Q: An arginine stands beside a patch of leucines on the target, the clostridial UPF0122 protein E7322_07485. Its sequence is: MEKRVELTRLLDFYGGLLTEHRREIMRMHLEEDLSLQEIADNMDITRQGVHDALGKAQKQLEEYEQKLGLLKRYQFLQKALTECEIALQEKTDTARKKALDLIKEIKLSER

The starting nanobody is: EVQLVESGGGLVQAGGSLRLSCVASGITSRLYLMAWYRQPPGNERDWVATIYRDVTLYADSVKGRFTVSRDNAKNTLYLQMNSLEPEDTATYYCWDQERNIWGQGTLVTVSS

Predicted complex (target, then binder):
């Protein structure tokens, strides 16, 4: 997964846990695609201040994911559901058993 | 329909303790991803604590003083608040993040 896409998803899960300052800087960077200078102008801070805030926000988001694993859970569910859907289209006993095993894995992961 | 109701707020002197409860009604499954937020008078809602399965996270301003816990048998989320300070004065809300449902809030006032 491309790092920018990963950080955007982490911001969706964990943005509320950041300070408003760091959350807004990260949002401008990732979602509005603003340059560091444009963000600095909007926030009335230095370009270096923006760079430092982005680095700290990224570190916080990654630490929250290490502890909570909400992105990892999301990725597992999407992959398992897609594989289950594909297996059910093959209409063989082997494919049906694979789909049932995937469903068991999903149910165990949500325990 | 799922509803969250906070209780346990009130007036307490600095250094004191309160325990807040958030009871979920109309729920048919467990409370997985829950949080406490607070809104000081005239300010925005601030994150206080999050609980997901067995993992808890706290805002720096409350670490060591507040403890979040959950009783799934009672569909209840708790916030134990110790060593309260006047800056903790706020309306406290519980949030079910997966369902995006908020409670109505319970007021905590900490006097000096």
């Amino acid at each position: 997964m491309e790092k920018r896409v990963e950080l955007t998803r982490l911001l969706d899960f964990y943005g509320g846990l950041l300070t408003e300052h760091r959350r807004e800087i990260m949002r401008m960077h990732l979602e509005e695609d603003l340059s560091l200078q444009e963000i600095a102008d909007n926030m009335d801070i230095t370009r270096q201040g923006v760079h430092d805030a982005l680095g700290k926000a990224q570190k916080q988001l990654e630490e929250y994911e290490q502890k909570l694993g909400l992105l990892k859970r999301y990725q597992f569910l999407q992959k398992a559901l897609t594989e289950c859907e594909i297996a059910l289209q093959e209409k063989t006993d082997t494919a049906r058993k694979k789909a049932l095993d995937l469903i068991k894995e999903i149910k165990l992961s949500e325990r | 329909e799922v509803q969250l109701v906070e209780s346990g707020g009130g007036l307490v002197q600095a250094g004191g303790s309160l325990r807040l409860s958030c009871v979920a009604s109309g729920i048919t499954s467990r409370l997985y991803l829950m949080a406490w937020y607070r809104q000081p008078p005239g300010n925005e809602r601030d994150w206080v604590a999050t609980i997901y399965r067995d993992v808890t996270l706290y805002a720096d301003s409350v670490k060591g003083r507040f403890t979040v816990s959950r009783d799934n048998a009672k569909n209840t989320l708790y916030l134990q608040m110790n060593s309260l300070e006047p800056e903790d004065t706020a309306t406290y809300y519980c949030w079910d993040q997966e369902r995006n449902i908020w409670g109505q809030g319970t007021l905590v006032t900490v006097s000096s």

What kind of evidence do we have?

A: Every structure and outcome here comes from prediction, with nothing measured experimentally. Numbering is sequential along each chain. Residues 28–59 and 95–98 mentioned below are the nanobody's, and all others are the target's.

Q: The first mutant changes arginine 30 to glutamine, tyrosine 32 to arginine, arginine 53 to asparagine and leucine 57 to aspartate. The first three originally hydrogen-bond to the target's C-terminal backbone, while Leu57 touches Tyr64, Lys67 and Leu68.

A: Predicted affinity decreases sharply, and no reliable pose emerges. Putting charge against that largely nonpolar patch may contribute.

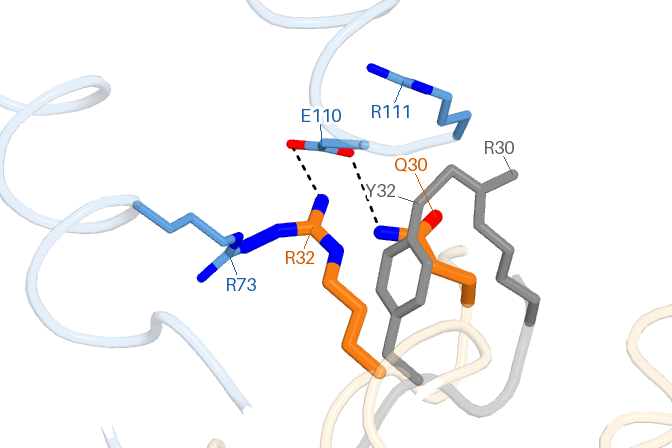
Tyrosine 32 to arginine and arginine 30 to glutamine near Arg73, Glu110 and Arg111, with old side chains gray, new ones orange and target residues blue. The close-ups each come from a single predicted structure, whose polar contacts are dashed; the description keeps to bonds found in a majority of the models.

Q: What about just tyrosine 32 to asparagine, in CDR1? The tyrosine rests against Glu110 and bonds to its backbone.

A: Predicted affinity increases, making this the best design so far. Asn32 only grazes Arg73, and Arg53 loses its bond to Arg111, so the contacts don't explain the gain.

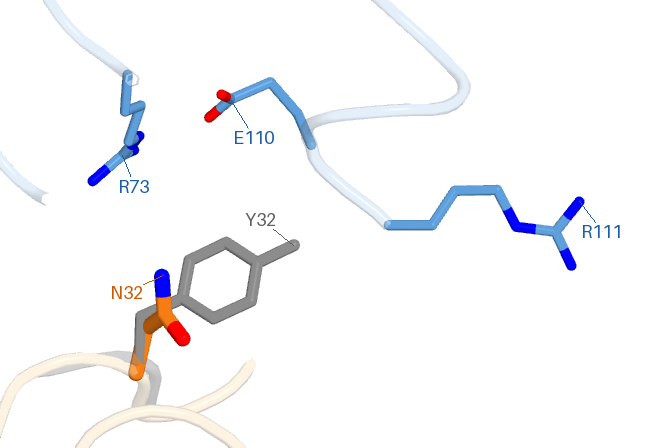
Tyrosine 32 to asparagine, with Arg73, Glu110 and Arg111.

Q: Next come threonine 28 to isoleucine, leucine 31 to asparagine, tyrosine 52 to arginine and tryptophan 95 to valine. Only Tyr52, in CDR2, has steady contacts, with Leu68 and Leu70.

A: All four carry forward, as predicted affinity increases. Asn31 bonds to Glu110's backbone and, through its own backbone, to Arg73. Arg52 bonds to Leu68's backbone and touches Leu70, despite Arg73's nearby positive charge. The new bonds may help, though no mutation is isolated.

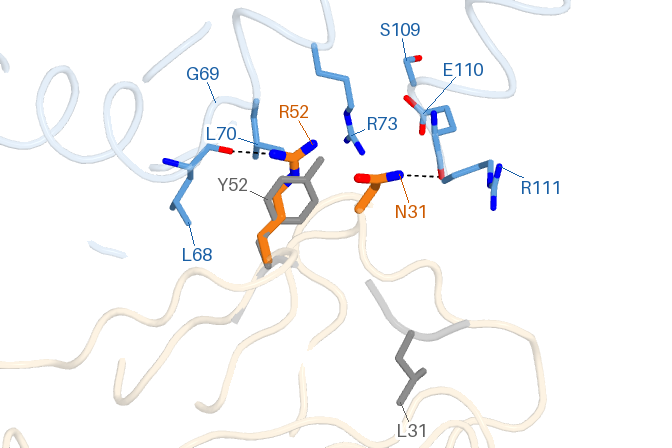
Tyrosine 52 to arginine and leucine 31 to asparagine, with Leu68, Leu70, Arg73 and Glu110.

Q: And asparagine 31 to serine with threonine 50 to proline? Asn31 holds Arg73 and Glu110, and Thr50 touches Leu68.

A: This becomes the best design so far, with an increase in predicted affinity. Ser31 keeps the Arg73 bond and Glu110 packing, and Pro50 meets Leu17. Ser29 and framework Trp47 gain bonds to the backbones of Glu110 and Leu17 respectively, suggesting a better overall fit.

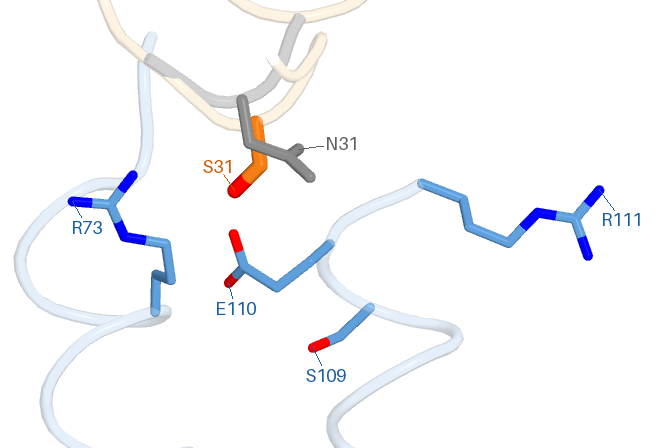
Asparagine 31 to serine, with Arg73 and Glu110.

Q: From there, consider serine 31 to threonine, arginine 52 to lysine, leucine 57 to phenylalanine and glutamate 98 to arginine. CDR3's Glu98 forms a salt bridge with Arg73; the others contact Glu110 or the Leu68 patch.

A: A large decrease in predicted affinity follows, without a dependable pose. Arg98 could repel Arg73, though any of the four might matter.

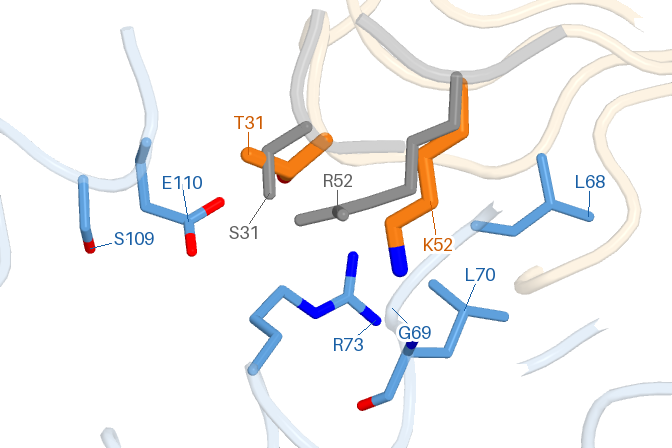
Arginine 52 to lysine and serine 31 to threonine, overlaid on the earlier pose near Leu68, Arg73 and Glu110.

Q: What of serine 31 to glycine with leucine 33 to glutamine? Ser31 lies against Glu110, and Leu33 against Tyr14, Leu68 and Leu70.

A: Predicted affinity decreases greatly. Gly31 keeps only the Arg73 bond, and Gln33 only Leu70. Lost packing is the likely cost.

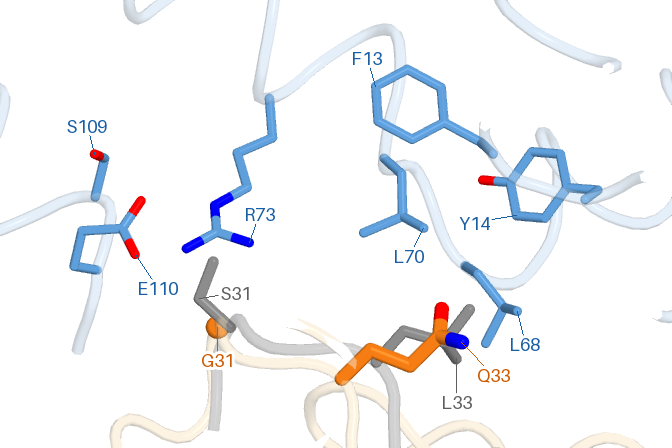
Serine 31 to glycine and leucine 33 to glutamine, with Tyr14, Leu68, Leu70 and Glu110.

Q: Suppose we change serine 31 to leucine and proline 50 to glycine, where the contacts are Arg73 and Glu110, and Leu17, respectively?

A: The decrease in predicted affinity is steep, and the placement is uncertain. Glycine may loosen the backbone and leave Leu17 uncovered, but Leu31 could also be responsible.

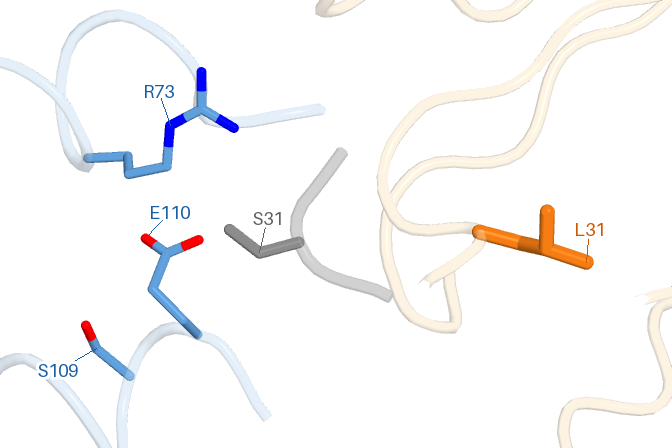
Serine 31 to leucine, overlaid on the earlier pose near Arg73 and Glu110.

Q: Another mutant combines serine 31 to leucine, asparagine 32 to tyrosine, arginine 52 to tyrosine and glutamate 98 to leucine. Ser31 and Glu98 bond to Arg73, Asn32 grazes it, and Arg52 bonds to Leu68.

A: Predicted affinity decreases markedly, with no convincing pose. Leucine cannot form the salt bridge, which is one possible cause.

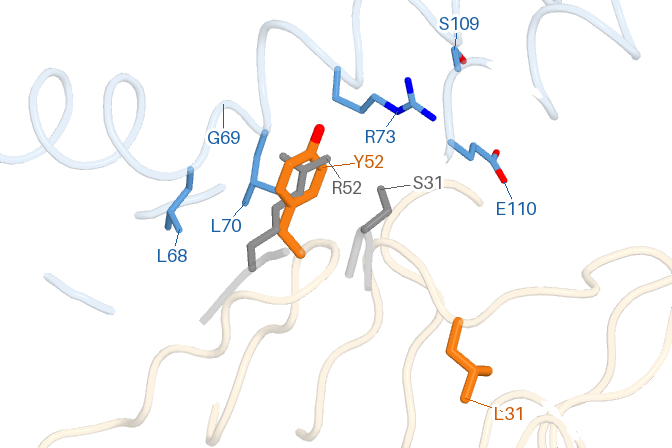
Arginine 52 to tyrosine and serine 31 to leucine, with Leu68, Arg73 and Glu110.

Q: How does serine 31 to arginine fare alone, in that spot touching Arg73 and Glu110?

A: Predicted affinity decreases. Arg31 keeps both contacts and adds a salt bridge with Glu110, but Ser29 loses its bond. That loss and repulsion from Arg73 probably outweigh the bridge.

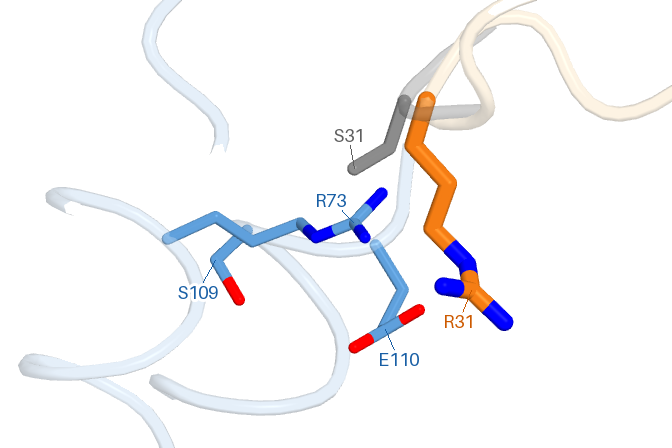
Serine 31 to arginine, with Arg73 and Glu110.

Q: Now take serine 31 to asparagine, asparagine 32 to histidine, proline 50 to threonine and glutamate 98 to proline. Pro50 touches Leu17, and the rest contact Arg73.

A: Here predicted affinity decreases considerably. Asn31 bonds to Glu110 and Thr50 touches Leu68, but His32 and Pro98 make no lasting contact. Losing both the salt bridge and the backbone bond to Arg73 may explain it.

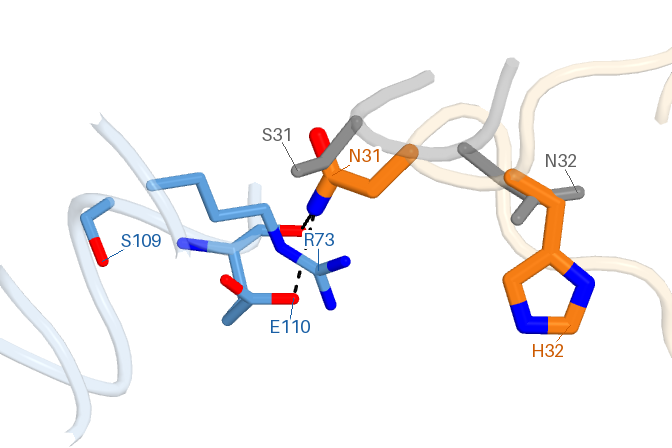
Serine 31 to asparagine and asparagine 32 to histidine, with Arg73 and Glu110.

Q: What about serine 29 to threonine and serine 31 to isoleucine? Both serines contact Glu110.

A: There is a large decrease in predicted affinity. The nanobody shifts, and neither new residue holds the target. Branched side chains may fit poorly here.

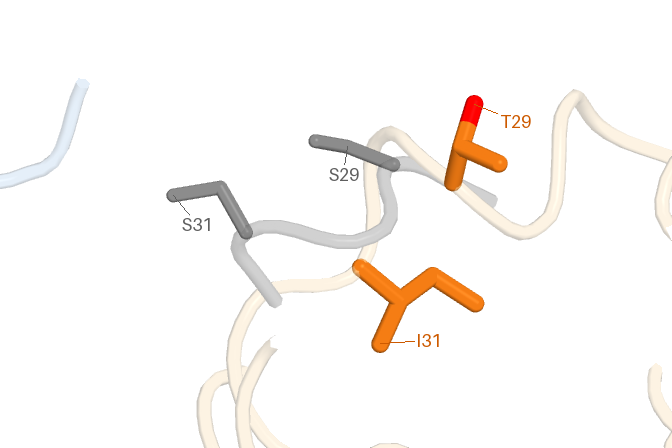
Serine 31 to isoleucine and serine 29 to threonine, with the old binder overlaid on the new pose.

Q: And arginine 30 to glycine, serine 31 to tyrosine, arginine 52 to glutamine and leucine 57 to glutamine? The first two touch Arg111 and Glu110 respectively, and the others touch Leu68.

A: Predicted affinity decreases heavily. With no trustworthy pose, the cause stays unclear.

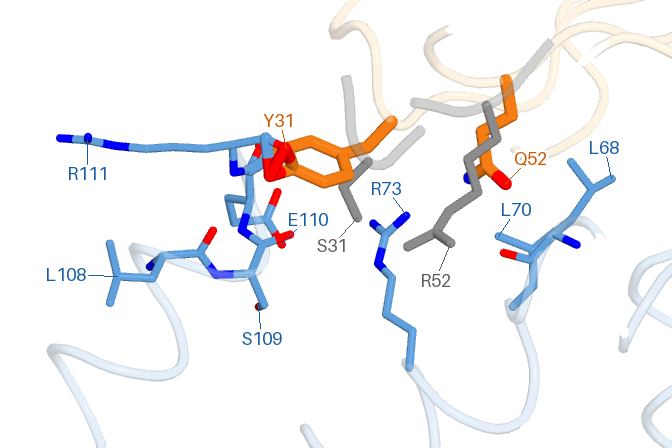
Serine 31 to tyrosine and arginine 52 to glutamine, with Leu68, Leu70, Arg73 and Glu110.

Q: Consider serine 31 to leucine, asparagine 32 to tyrosine, proline 50 to threonine and arginine 52 to tyrosine. The existing residues reach Glu110, Arg73, Leu17 and Leu68, in that order.

A: These reversions bring a steep decrease in predicted affinity. Tyr52 touches Leu70 and bonds to Arg73, but Leu31 and Tyr32 lack steady contacts, and Thr50 only brushes the target. Leu33 also leaves Tyr14 and Leu68, suggesting poorer seating.

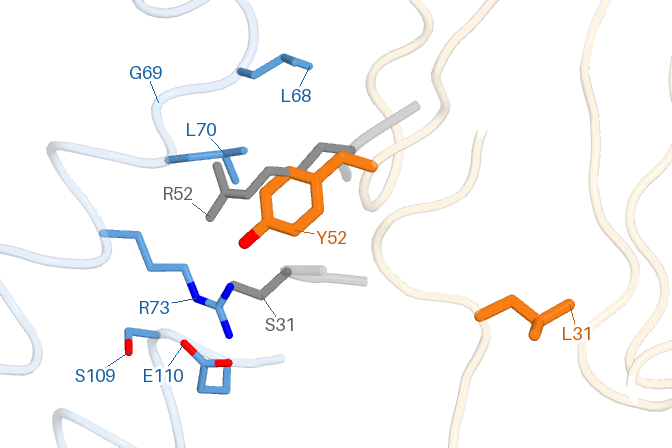
Arginine 52 to tyrosine and serine 31 to leucine, with Leu68, Leu70, Arg73 and Glu110.

Q: What happens with serine 29 to tyrosine and glutamate 98 to aspartate? Ser29 bonds to Glu110's backbone; Glu98 pairs with Arg73 and touches Leu70.

A: Predicted affinity decreases substantially. Tyr29 trades the bond for packing against Glu110 and Arg111. The shorter Asp98 keeps the salt bridge but misses Leu70, so reach may matter alongside charge, though Tyr29 could account for the loss.

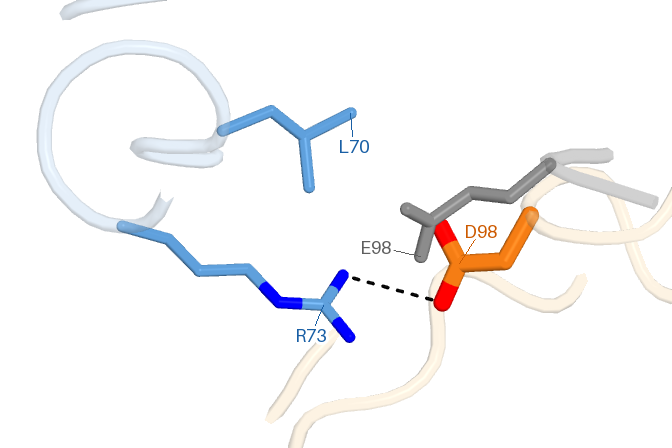
Glutamate 98 to aspartate, with Leu70 and Arg73.

Q: And leucine 33 to asparagine alone, where leucine meets Tyr14, Leu68 and Leu70?

A: That single mutation decreases predicted affinity sharply. Asn33 retains only Leu70. Although similar in size, its polar amide probably suits this oily patch poorly.

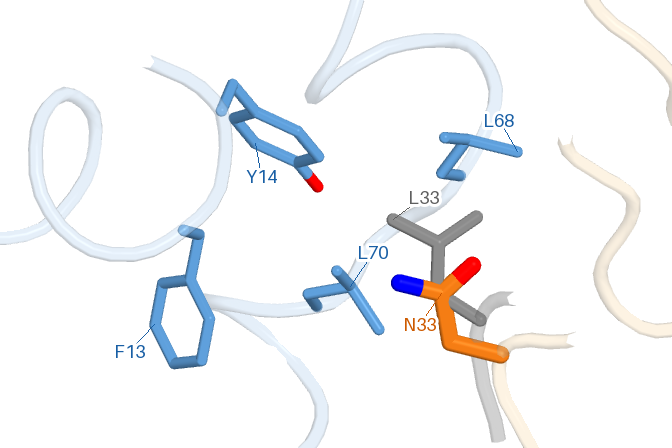
Leucine 33 to asparagine, with Tyr14, Leu68 and Leu70.

Q: What about leucine 33 to tyrosine, against those same three residues?

A: Again the decrease in predicted affinity is large. Tyr33 touches Leu70 and Arg73, the pose moves, and Ser29 and Ser31 lose their bonds. The ring seems too bulky for leucine's place.

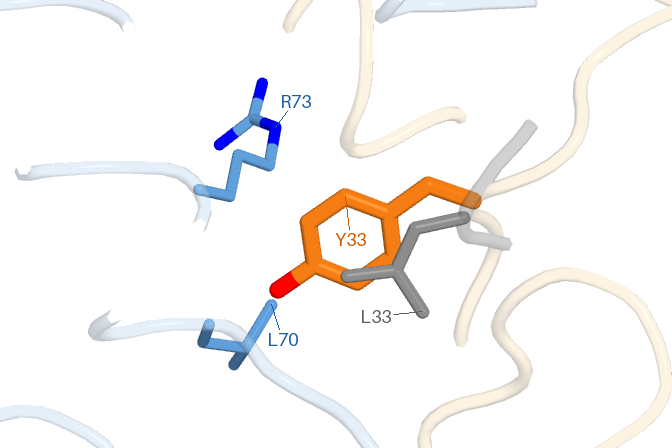
Leucine 33 to tyrosine, with Leu70 and Arg73 and the old binder overlaid on the new pose.

Q: What does serine 31 to leucine do by itself, given serine's contacts with Arg73 and Glu110?

A: Predicted affinity decreases strongly. Leu31 has no stable partner, the nanobody repositions, and Leu33 leaves Tyr14 and Leu68. A hydrophobic side chain apparently sits badly between these charged residues, which may partly explain the other mutants that introduce it.

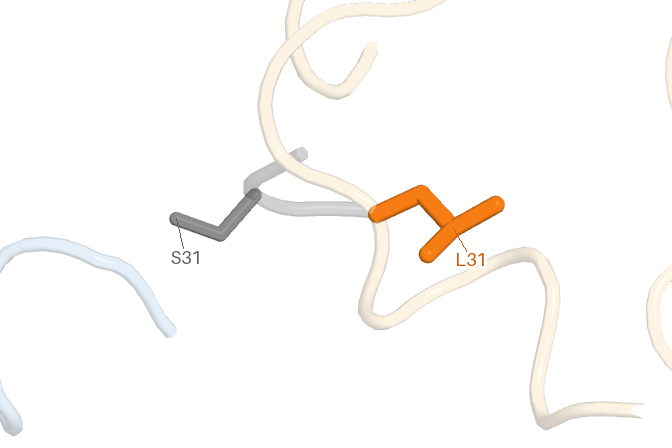
Serine 31 to leucine, with the old binder overlaid on the new pose.

Q: Take serine 29 to alanine, leucine 33 to aspartate, arginine 52 to glycine and glutamate 98 to methionine. Ser29 bonds to Glu110, and the others all touch Leu70.

A: A major decrease in predicted affinity results, with no credible pose. Charge in the nonpolar patch and removal of the salt bridge are both plausible causes.

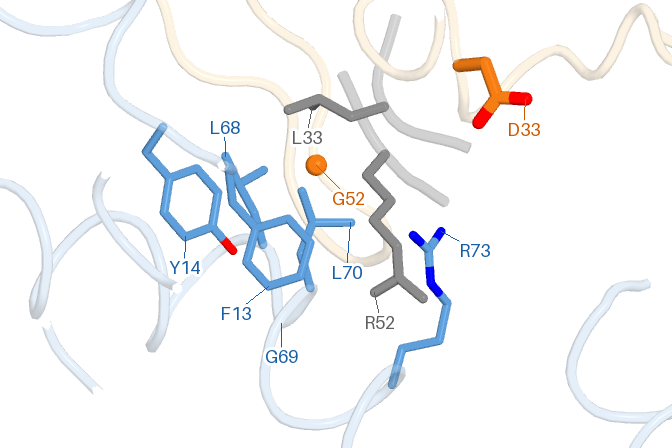
Leucine 33 to aspartate and arginine 52 to glycine, overlaid on the earlier pose near Tyr14, Leu68 and Leu70.

Q: And arginine 30 to lysine with arginine 52 to leucine? Arg30 rests on Arg111, while Arg52 bonds to Leu68's backbone and touches Leu70.

A: Predicted affinity decreases steeply, and the pose is unresolved. Leucine's side chain cannot donate that hydrogen bond, but Lys30 may contribute too.

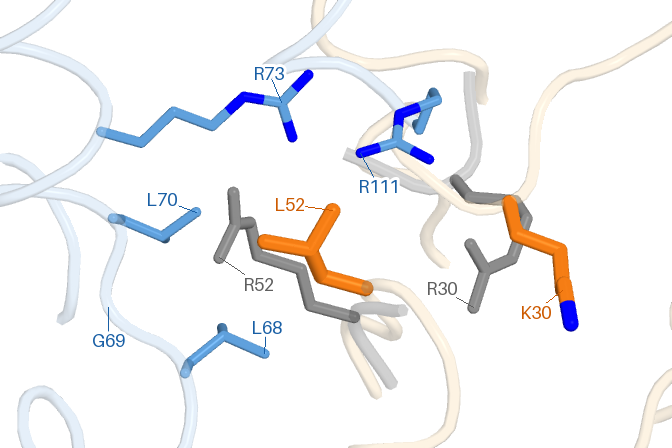
Arginine 52 to leucine and arginine 30 to lysine, with Leu68, Leu70 and Arg111.

Q: Which design is best overall?

A: The fourth mutant, with Ile28, Ser31, Asn32, Pro50, Arg52 and Val95. Its modelled interface is confident, and its predicted affinity is far above the starting design's. Its sequence is: EVQLVESGGGLVQAGGSLRLSCVASGIISRSNLMAWYRQPPGNERDWVAPIRRDVTLYADSVKGRFTVSRDNAKNTLYLQMNSLEPEDTATYYCVDQERNIWGQGTLVTVSS

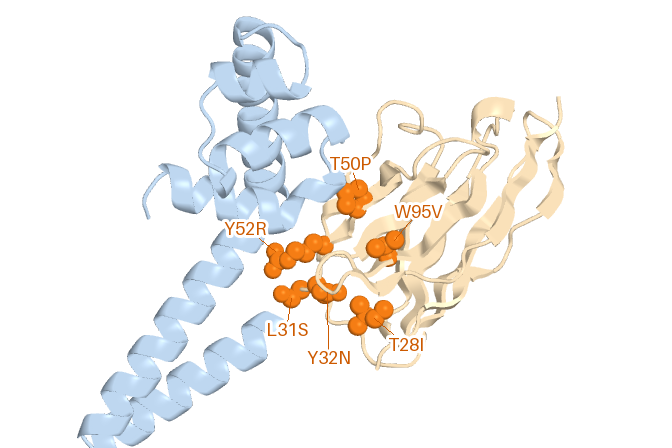
The final complex, with the target pale blue, the binder pale orange and side chains that differ from the start as orange spheres.

Q: What does this target want from a binder?

A: The predictions favor leucine at nanobody position 33, against the target's Tyr14, Leu68 and Leu70, and small, polar serine at 31, beside Arg73 and Glu110. At 32, asparagine is preferred to tyrosine.

Less firmly, since they never change alone, they favor Ser29 and Arg52 bonding to the target's backbone, Glu98 pairing with Arg73, Pro50 covering Leu17, and Leu57 against Tyr64, Lys67 and Leu68.

They argue against polar or bulky replacements at 33, leucine or arginine at 31, and probably losing glutamate at 98. A new salt bridge need not help when it brings like charges together or displaces a neighbor's bond.